Fitting a minibinder to a helical face of a DUF5348 protein

How does a small protein cover a surface that mixes oily and polar chemistry? On this DUF5348 domain-containing protein from the Bacillus cereus group, methionines and leucines lie beside amides and positive charges. A binder must bury the former without stranding the latter.

The target sequence: MNTVSSTDVVNQNVIMIERMKENAVKLLQVAFQLSGNQYIFRGDYSEQDLISLEECFNHLYPLEEQPPLTTTFIPFGFYLGEALVQNIPGAKWNCLYIDEGDLFGIKVTLPTDTGTIQIRPFQWVRNFWFNRDGNFVELYRKHKYLNKTIVAT

The starting binder, 77 residues long: SEEFRRVVAEFDRRHAAVNDDNIAAQAPIMLELSDRGNDLVDELTDPEDLRRAYDFVAAILAFPDQYLKYLARVARQ

Structure prediction before any mutation:
Amino acid sequence: MNTVSSTDVVNQNVIMIERMKENAVKLLQVAFQLSGNQYIFRGDYSEQDLISLEECFNHLYPLEEQPPLTTTFIPFGFYLGEALVQNIPGAKWNCLYIDEGDLFGIKVTLPTDTGTIQIRPFQWVRNFWFNRDGNFVELYRKHKYLNKTIVAT
Amino acid sequence: SEEFRRVVAEFDRRHAAVNDDNIAAQAPIMLELSDRGNDLVDELTDPEDLRRAYDFVAAILAFPDQYLKYLARVARQ
Repeated sequence: MNTVSSTDVVNQNVIMIERMKENAVKLLQVAFQLSGNQYIFRGDYSEQDLISLEECFNHLYPLEEQPPLTTTFIPFGFYLGEALVQNIPGAKWNCLYIDEGDLFGIKVTLPTDTGTIQIRPFQWVRNFWFNRDGNFVELYRKHKYLNKTIVAT
Repeated sequence: SEEFRRVVAEFDRRHAAVNDDNIAAQAPIMLELSDRGNDLVDELTDPEDLRRAYDFVAAILAFPDQYLKYLARVARQ
């Protein structure tokens, strides 16, 4: 059994997450080309791309058909989360430790006026899949435009 | 096209043989094959080749996920 230092694990997690983000964009680019470019995909992490992904998803997967994990939840989760990171100041991925390699536990942290909040984009994509009612892009809009803070109770 | 198929076949062969004993040694090689394959995907123009490209890019997404799971197991110390 190889002993891996905590620094080595963190470095390798960063490398692998970055590769998955790059491959997710490539996969989405090819998928839109295969669809006959019915939807425009810029690859720029824009809100328009998120809208295109939601529309493409609803077109490709009828409500009773379960979408594939590798070709849907993984790339959509990375794209949504990176859109938050790219477009909301101070937003960042938290990938330092991933319990059992569970992508659904990966977080994006966002600064607020009163501290930080944590977003789980892969869990949001899973919820969108079950709900199918326009919720995919809602997470982005909520945090980009409404500048929501956690309200103290 | 023939070079693309060779890259895909080599990636698939190595991926099928990955285990906890060799995954760290395989990772740089498999990432290089992924990069070479992705460059070749950018050169494809024909619809049948796009379907093969989709399958390949889906497969190369699976290896980093497998490696993350390996890292999580070793980090539990």

Every structure and outcome here is a computer prediction, not a measurement. Each variant is built on the running best and compared with it. Replacements are always in the binder, and the residues they contact are the target's.

1. Q: Asn38, in the binder's second helix, hydrogen-bonds to target Asn23 and rests against Lys26. Is the Asn38 to Trp variant predicted to be the better binder? A: No, predicted far worse. No reliable bound arrangement emerges, perhaps because the large ring cannot fit where the amide sits.

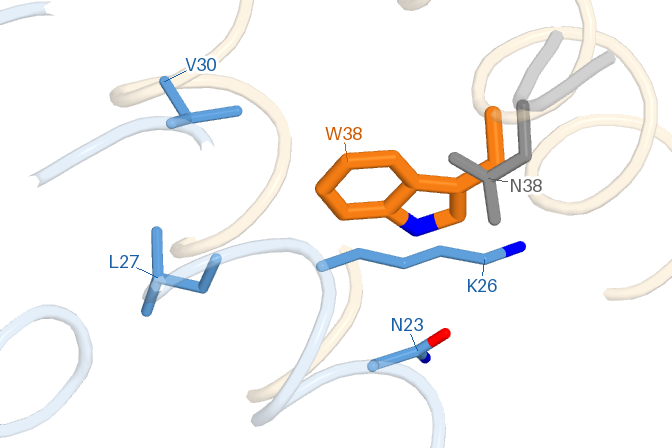
Asn38 to Trp near target Asn23, Lys26, Leu27 and Val30, with the old side chain gray, the new one orange and the target's residues blue. Dashes in these pictures mark polar contacts in a single prediction; the text follows the consensus of the predictions, so the two can differ.

2. Q: Asn38 to Tyr changes the same contact, while Ala72 to Val, in the third helix, enlarges a residue that grazes target Ile98, Glu100 and Gly101. Does this variant outperform the running best? A: No, it is predicted to underperform badly. Tyr38 still reaches Asn23 and Lys26, and Val72 meets Ile98, but binder Ile60, Tyr67 and Leu68 each lose a contact. Ring bulk may again be the trouble, though Val72 could contribute.

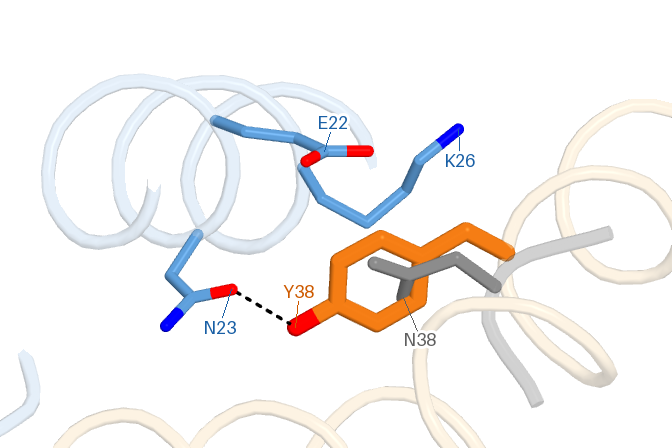
Asn38 to Tyr beside target Glu22, Asn23 and Lys26.

3. Q: Neither Val18, in a loop, nor Ala27, in the second helix, steadily touches the target. With Val18 to Ile and Ala27 to Lys, is binding better, worse or the same? A: Better, by prediction. Lys27 hydrogen-bonds to target Gln12, while Ile18 stays out of contact. The new bond is a plausible reason, but neither replacement is tested alone. Both carry forward.

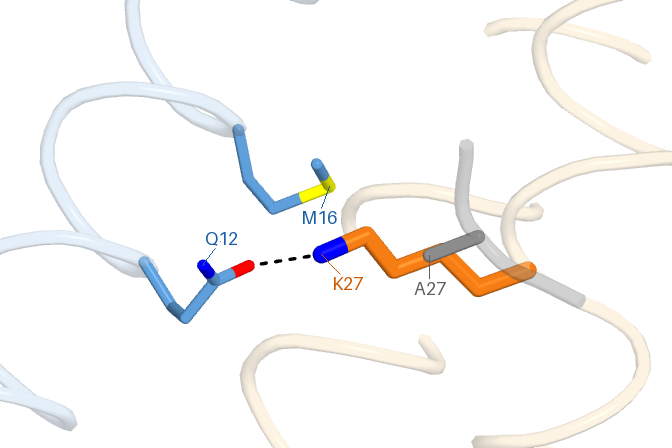
Ala27 to Lys near target Gln12 and Met16.

4. Q: Leu31, in the second helix, contacts target Arg19, and Tyr67, in the third, lies against Met16. Leu31 to Gln with Tyr67 to Thr would impair recognition. True? A: True, predicted recognition suffers severely, and the binder finds no convincing placement. Both replacements remove hydrophobic surface, a likely cost that cannot be assigned to either one.

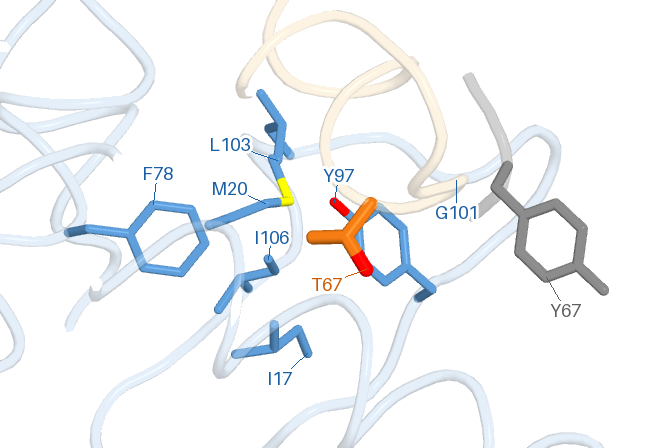
Tyr67 to Thr, laid onto the earlier design's pose, with target Ile17, Met20, Tyr97 and Leu103.

5. Q: Lys69, in the third helix, touches target Gly101. Would Lys69 to Glu make a stronger or weaker candidate? A: Much weaker, the prediction suggests. Glu69 only brushes Glu100 and Gly101, and contacts gained elsewhere do not compensate. Placing a negative charge near the target's Glu100 probably causes repulsion.

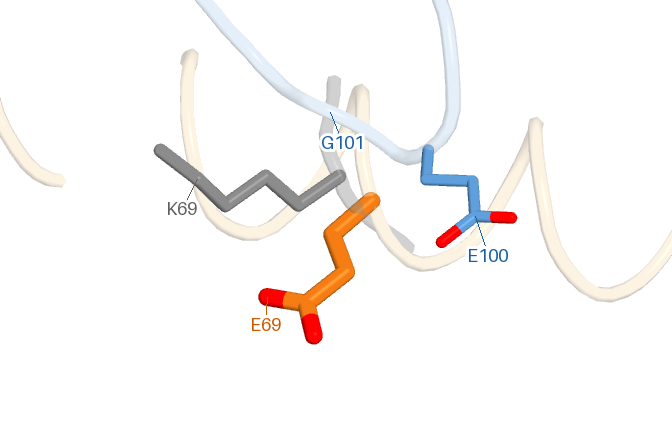
Lys69 to Glu near target Glu100 and Gly101.

6. Q: Pro64, within the third helix, sits against target Met16 and Met20. Is Pro64 to Gln a gain or a loss? A: A large predicted gain. Gln64 keeps both methionine contacts and hydrogen-bonds to Asn23, while binder Ser34 and Tyr67 gain hydrogen bonds to Arg19 and Gln12. Proline disrupts helices, so a longer, helix-friendly residue may seat the whole segment better. Gln64 joins the running best.

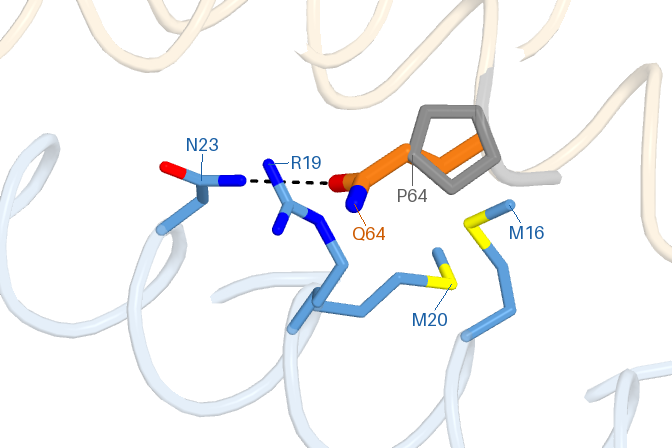
Pro64 to Gln among target Met16, Arg19, Met20 and Asn23.

7. Q: Leu50, early in the third helix, touches target Leu34, and Gln64 spans Met16, Met20 and Asn23. Is Leu50 to Gly with Gln64 to Arg predicted to bind better? A: No, predicted worse. Gly50 all but loses Leu34. Arg64 keeps the glutamine's partners but brings positive charge close to Arg19, whose bond to binder Ser34 disappears. Lost packing, repulsion or both could be responsible.

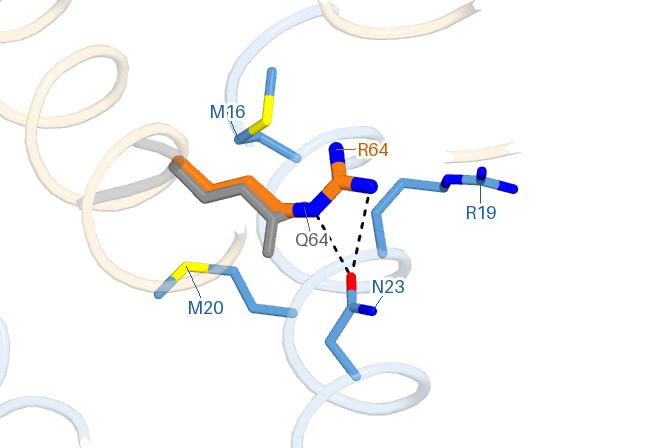
Gln64 to Arg among target Met16, Arg19, Met20 and Asn23.

8. Q: Asn38 bonds to target Asn23 and Lys26, while Ala53, in the third helix, skims Val30. Does Asn38 to Ser with Ala53 to Val outperform the running best? A: No, they are predicted to perform alike. Ser38 gives up the hydrogen bonds, and binder Asp42 loses its salt bridge to Lys26, but Val53 settles against Val30. The changes may offset each other, or simply matter little.

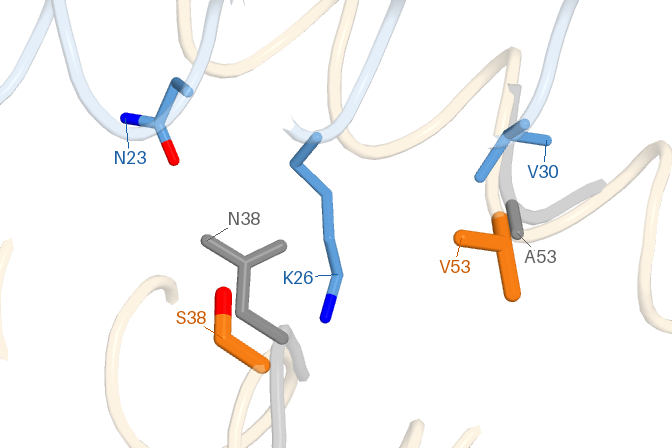
Asn38 to Ser and Ala53 to Val near target Asn23, Lys26 and Val30.

9. Q: At the binder's tail, Ala75 touches target Ile98, and Arg76 has no lasting partner. With Ala75 to Pro and Arg76 to Asn, is binding better, worse or the same? A: The same, as modelled. Pro75 makes a backbone hydrogen bond with Val4, and Asn76 hovers near Val4, Ser5 and Ser6. The tail seems able to change partners at little cost.

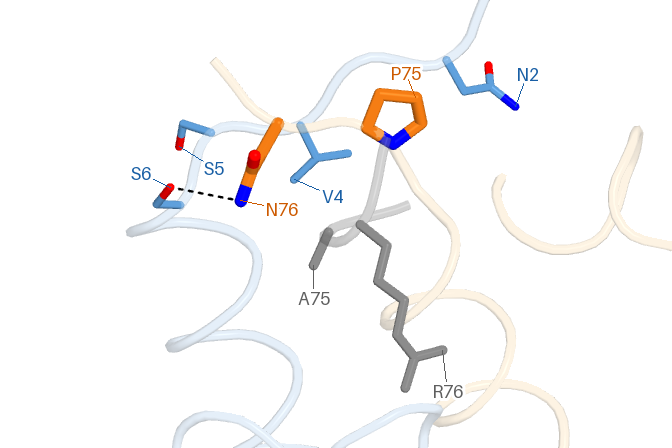
Ala75 to Pro and Arg76 to Asn near target Val4, Ser5 and Ser6, with the old binder laid onto the new pose.

10. Q: Gln64 lies over target Met16 and Met20 and bonds to Asn23. Gln64 to Met would impair recognition. True? A: Not true; predicted recognition stays steady. Met64 contacts both methionines and Arg19 without bonding to Asn23. That bond therefore looks dispensable, and glutamine's advantage over proline more likely comes from shape or helix geometry.

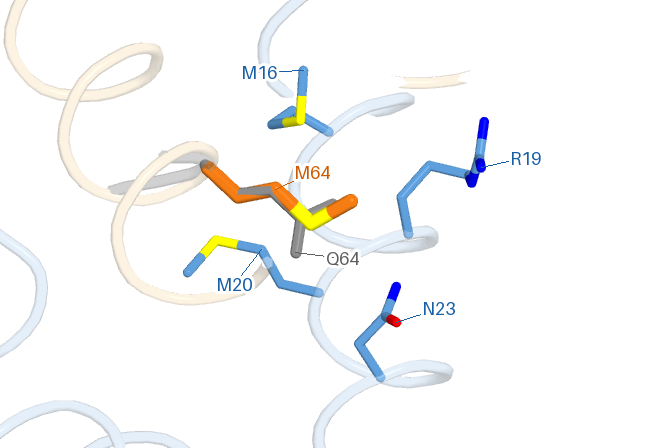
Gln64 to Met among target Met16, Arg19, Met20 and Asn23.

11. Q: Leu31 touches target Met16 and Arg19, while Leu68, in the third helix, nestles among Asn13, Met16, Ile17, Met20 and Tyr97. Would Leu31 to Gln with Leu68 to Tyr be stronger or weaker? A: Neither; predicted binding seems equivalent. Gln31 hydrogen-bonds to Arg19, and Tyr68 keeps Asn13 and Ile17 while reaching Asp102, Leu103 and Ile106. Binder Lys27 and Ser34 lose their hydrogen bonds. Gln31 is tolerated here, casting suspicion on Thr67 in variant 4, although the surrounding sequence differs.

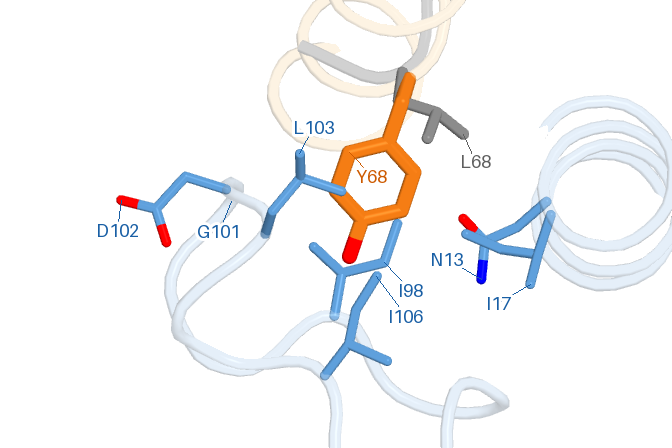
Leu68 to Tyr near target Asn13, Ile17, Asp102, Leu103 and Ile106.

12. Q: Asp65, in the third helix, touches target Ile74 and hydrogen-bonds to Tyr97. Is Asp65 to Glu a gain or a loss? A: Seemingly a wash in the prediction. The longer acid keeps Ile74 but drops the Tyr97 bond, as binder Ala72 moves into contact with that ring. This bond also appears optional.

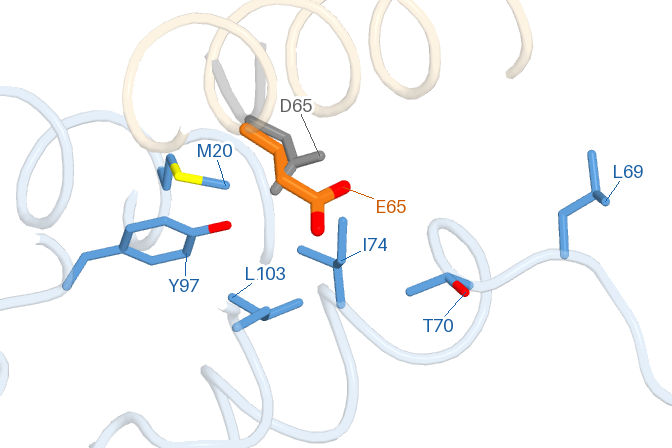
Asp65 to Glu near target Met20, Ile74 and Tyr97.

13. Q: Leu50 rests on target Leu34. Is the Leu50 to Val variant predicted to be the better binder? A: No, predicted comparable. Val50 touches both Gln33 and Leu34, so a shorter hydrophobic side chain apparently covers this spot well enough.

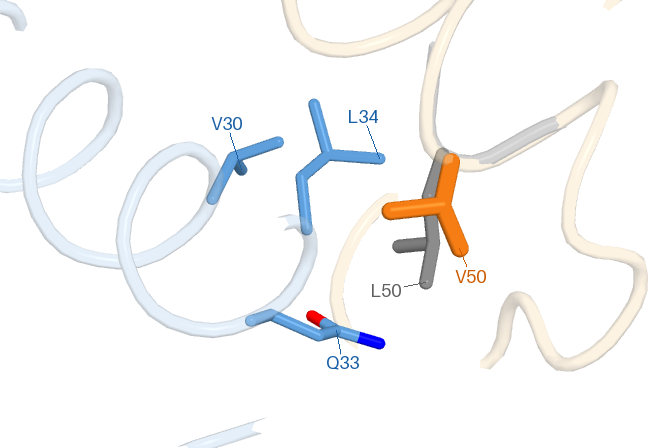
Leu50 to Val near target Val30, Gln33 and Leu34.

14. Q: Pro47, near the start of the third helix, only grazes target Leu34. Does Pro47 to Arg outperform the running best? A: No, predicted performance is alike. Arg47 lies against Leu34 and hydrogen-bonds to its backbone. A bond at the interface's edge may be worth little because water competes for it.

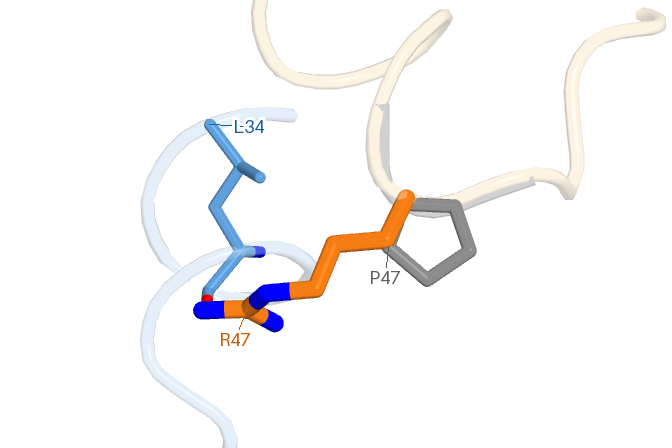
Pro47 to Arg beside target Leu34.

15. Q: Leu50 touches target Leu34, and Tyr54, one turn along, covers Leu27, Ala31, Leu34 and Thr71. With Leu50 to Phe and Tyr54 to Phe, is binding better, worse or the same? A: The same, computationally. Phe50 meets Gln33 and Leu34, while Phe54 keeps the tyrosine's partners and adds Val30. This oily patch seems to have little need for the hydroxyl.

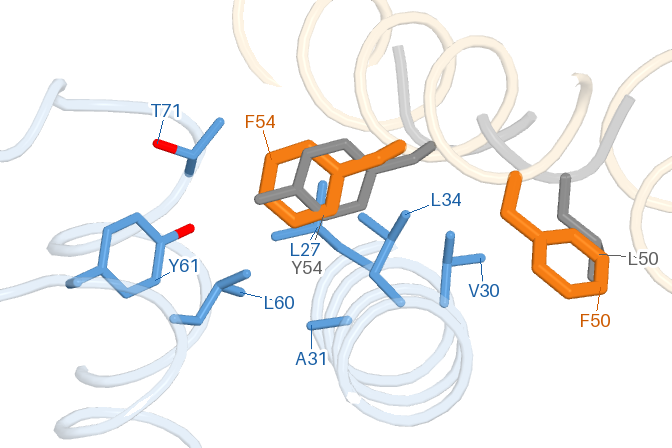
Tyr54 to Phe and Leu50 to Phe near target Leu27, Val30, Ala31, Leu34 and Thr71.

16. Q: Ser34, in the second helix, hydrogen-bonds to target Arg19, and Ala53 lightly touches Val30. Ser34 to Arg with Ala53 to Ser would impair recognition. True? A: True, the predicted loss is large, with no dependable bound structure. Arg34 would put bulk and like charge beside Arg19, a likely cause, though a polar Ser53 near Val30 may share the blame.

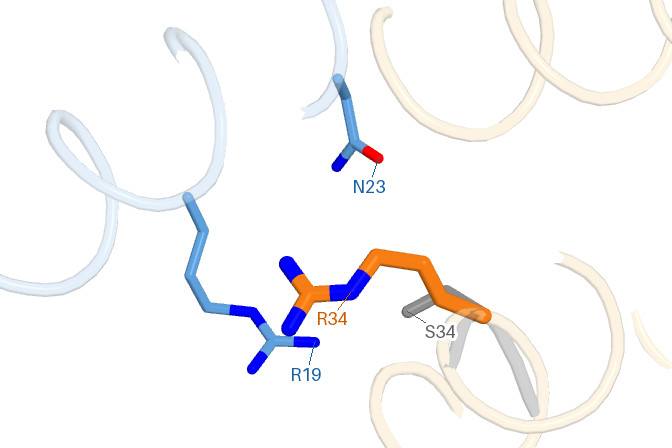
Ser34 to Arg, laid onto the earlier design's pose, near target Arg19 and Asn23.

17. Q: Asn38 bonds to target Asn23 and Lys26, and Leu68 fills the patch around Met16 and Ile17. Would Asn38 to Leu with Leu68 to Met be stronger or weaker? A: Neither; the two are predicted to be equivalent. Leu38 makes only glancing contact, and Met68 keeps all the leucine's partners except Met20. Size seems to matter more than hydrogen bonding at position 38.

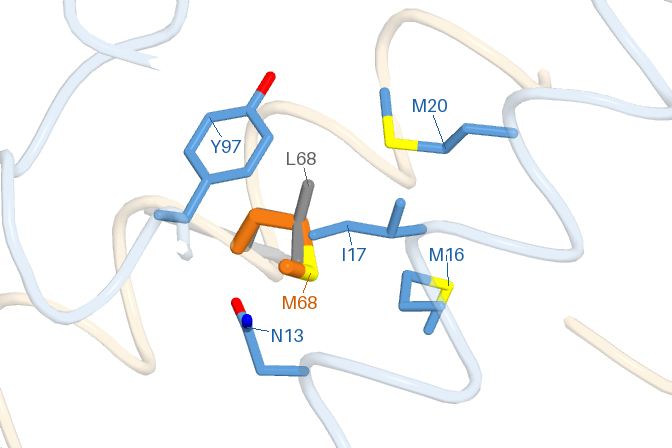
Leu68 to Met among target Asn13, Met16, Ile17, Met20 and Tyr97.

The overall best is variant 6, which carries Val18 to Ile, Ala27 to Lys and Pro64 to Gln. It has a confidently modelled interface and is predicted to bind far better than the start.

Its sequence: SEEFRRVVAEFDRRHAAINDDNIAAQKPIMLELSDRGNDLVDELTDPEDLRRAYDFVAAILAFQDQYLKYLARVARQ

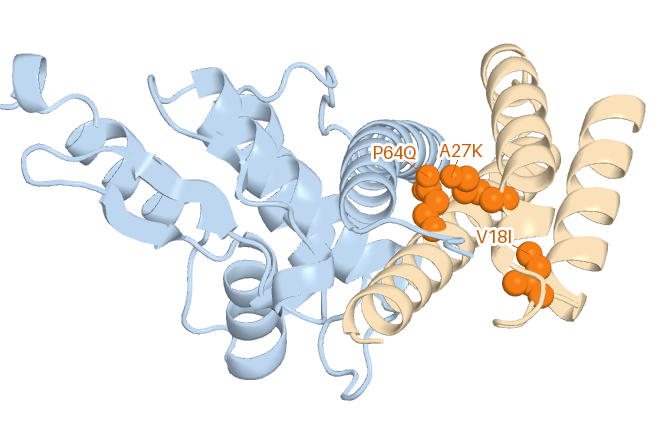
The final complex, with the target pale blue, the binder pale orange and the side chains that differ from the start as orange spheres.

What does this target want? The predictions favor a third helix that lays hydrophobic side chains along its face. Binder positions 50 and 54 cover the target's Leu34 end, with Leu, Val or Phe at 50 and an aromatic ring at 54. Val57 and Leu61 cover the middle, though neither is varied. Around target Met16 and Met20, the predictions favor Gln or Met over Pro at 64 and accept Leu, Met or Tyr at 68. Tyr67 seems worth keeping.

The second helix supplies polar partners: Lys27 for target Gln12, Ser34 and Asp35 for Arg19, and Asp42 for Lys26, though several of these bonds can lapse without a predicted penalty. The predictions favor a small or medium side chain at 38 over a bulky ring, and Lys over Glu at 69, near target Glu100. Less certainly, since the evidence comes from paired replacements, they disfavor arginine at 34 or 64, beside target Arg19, and glycine at 50.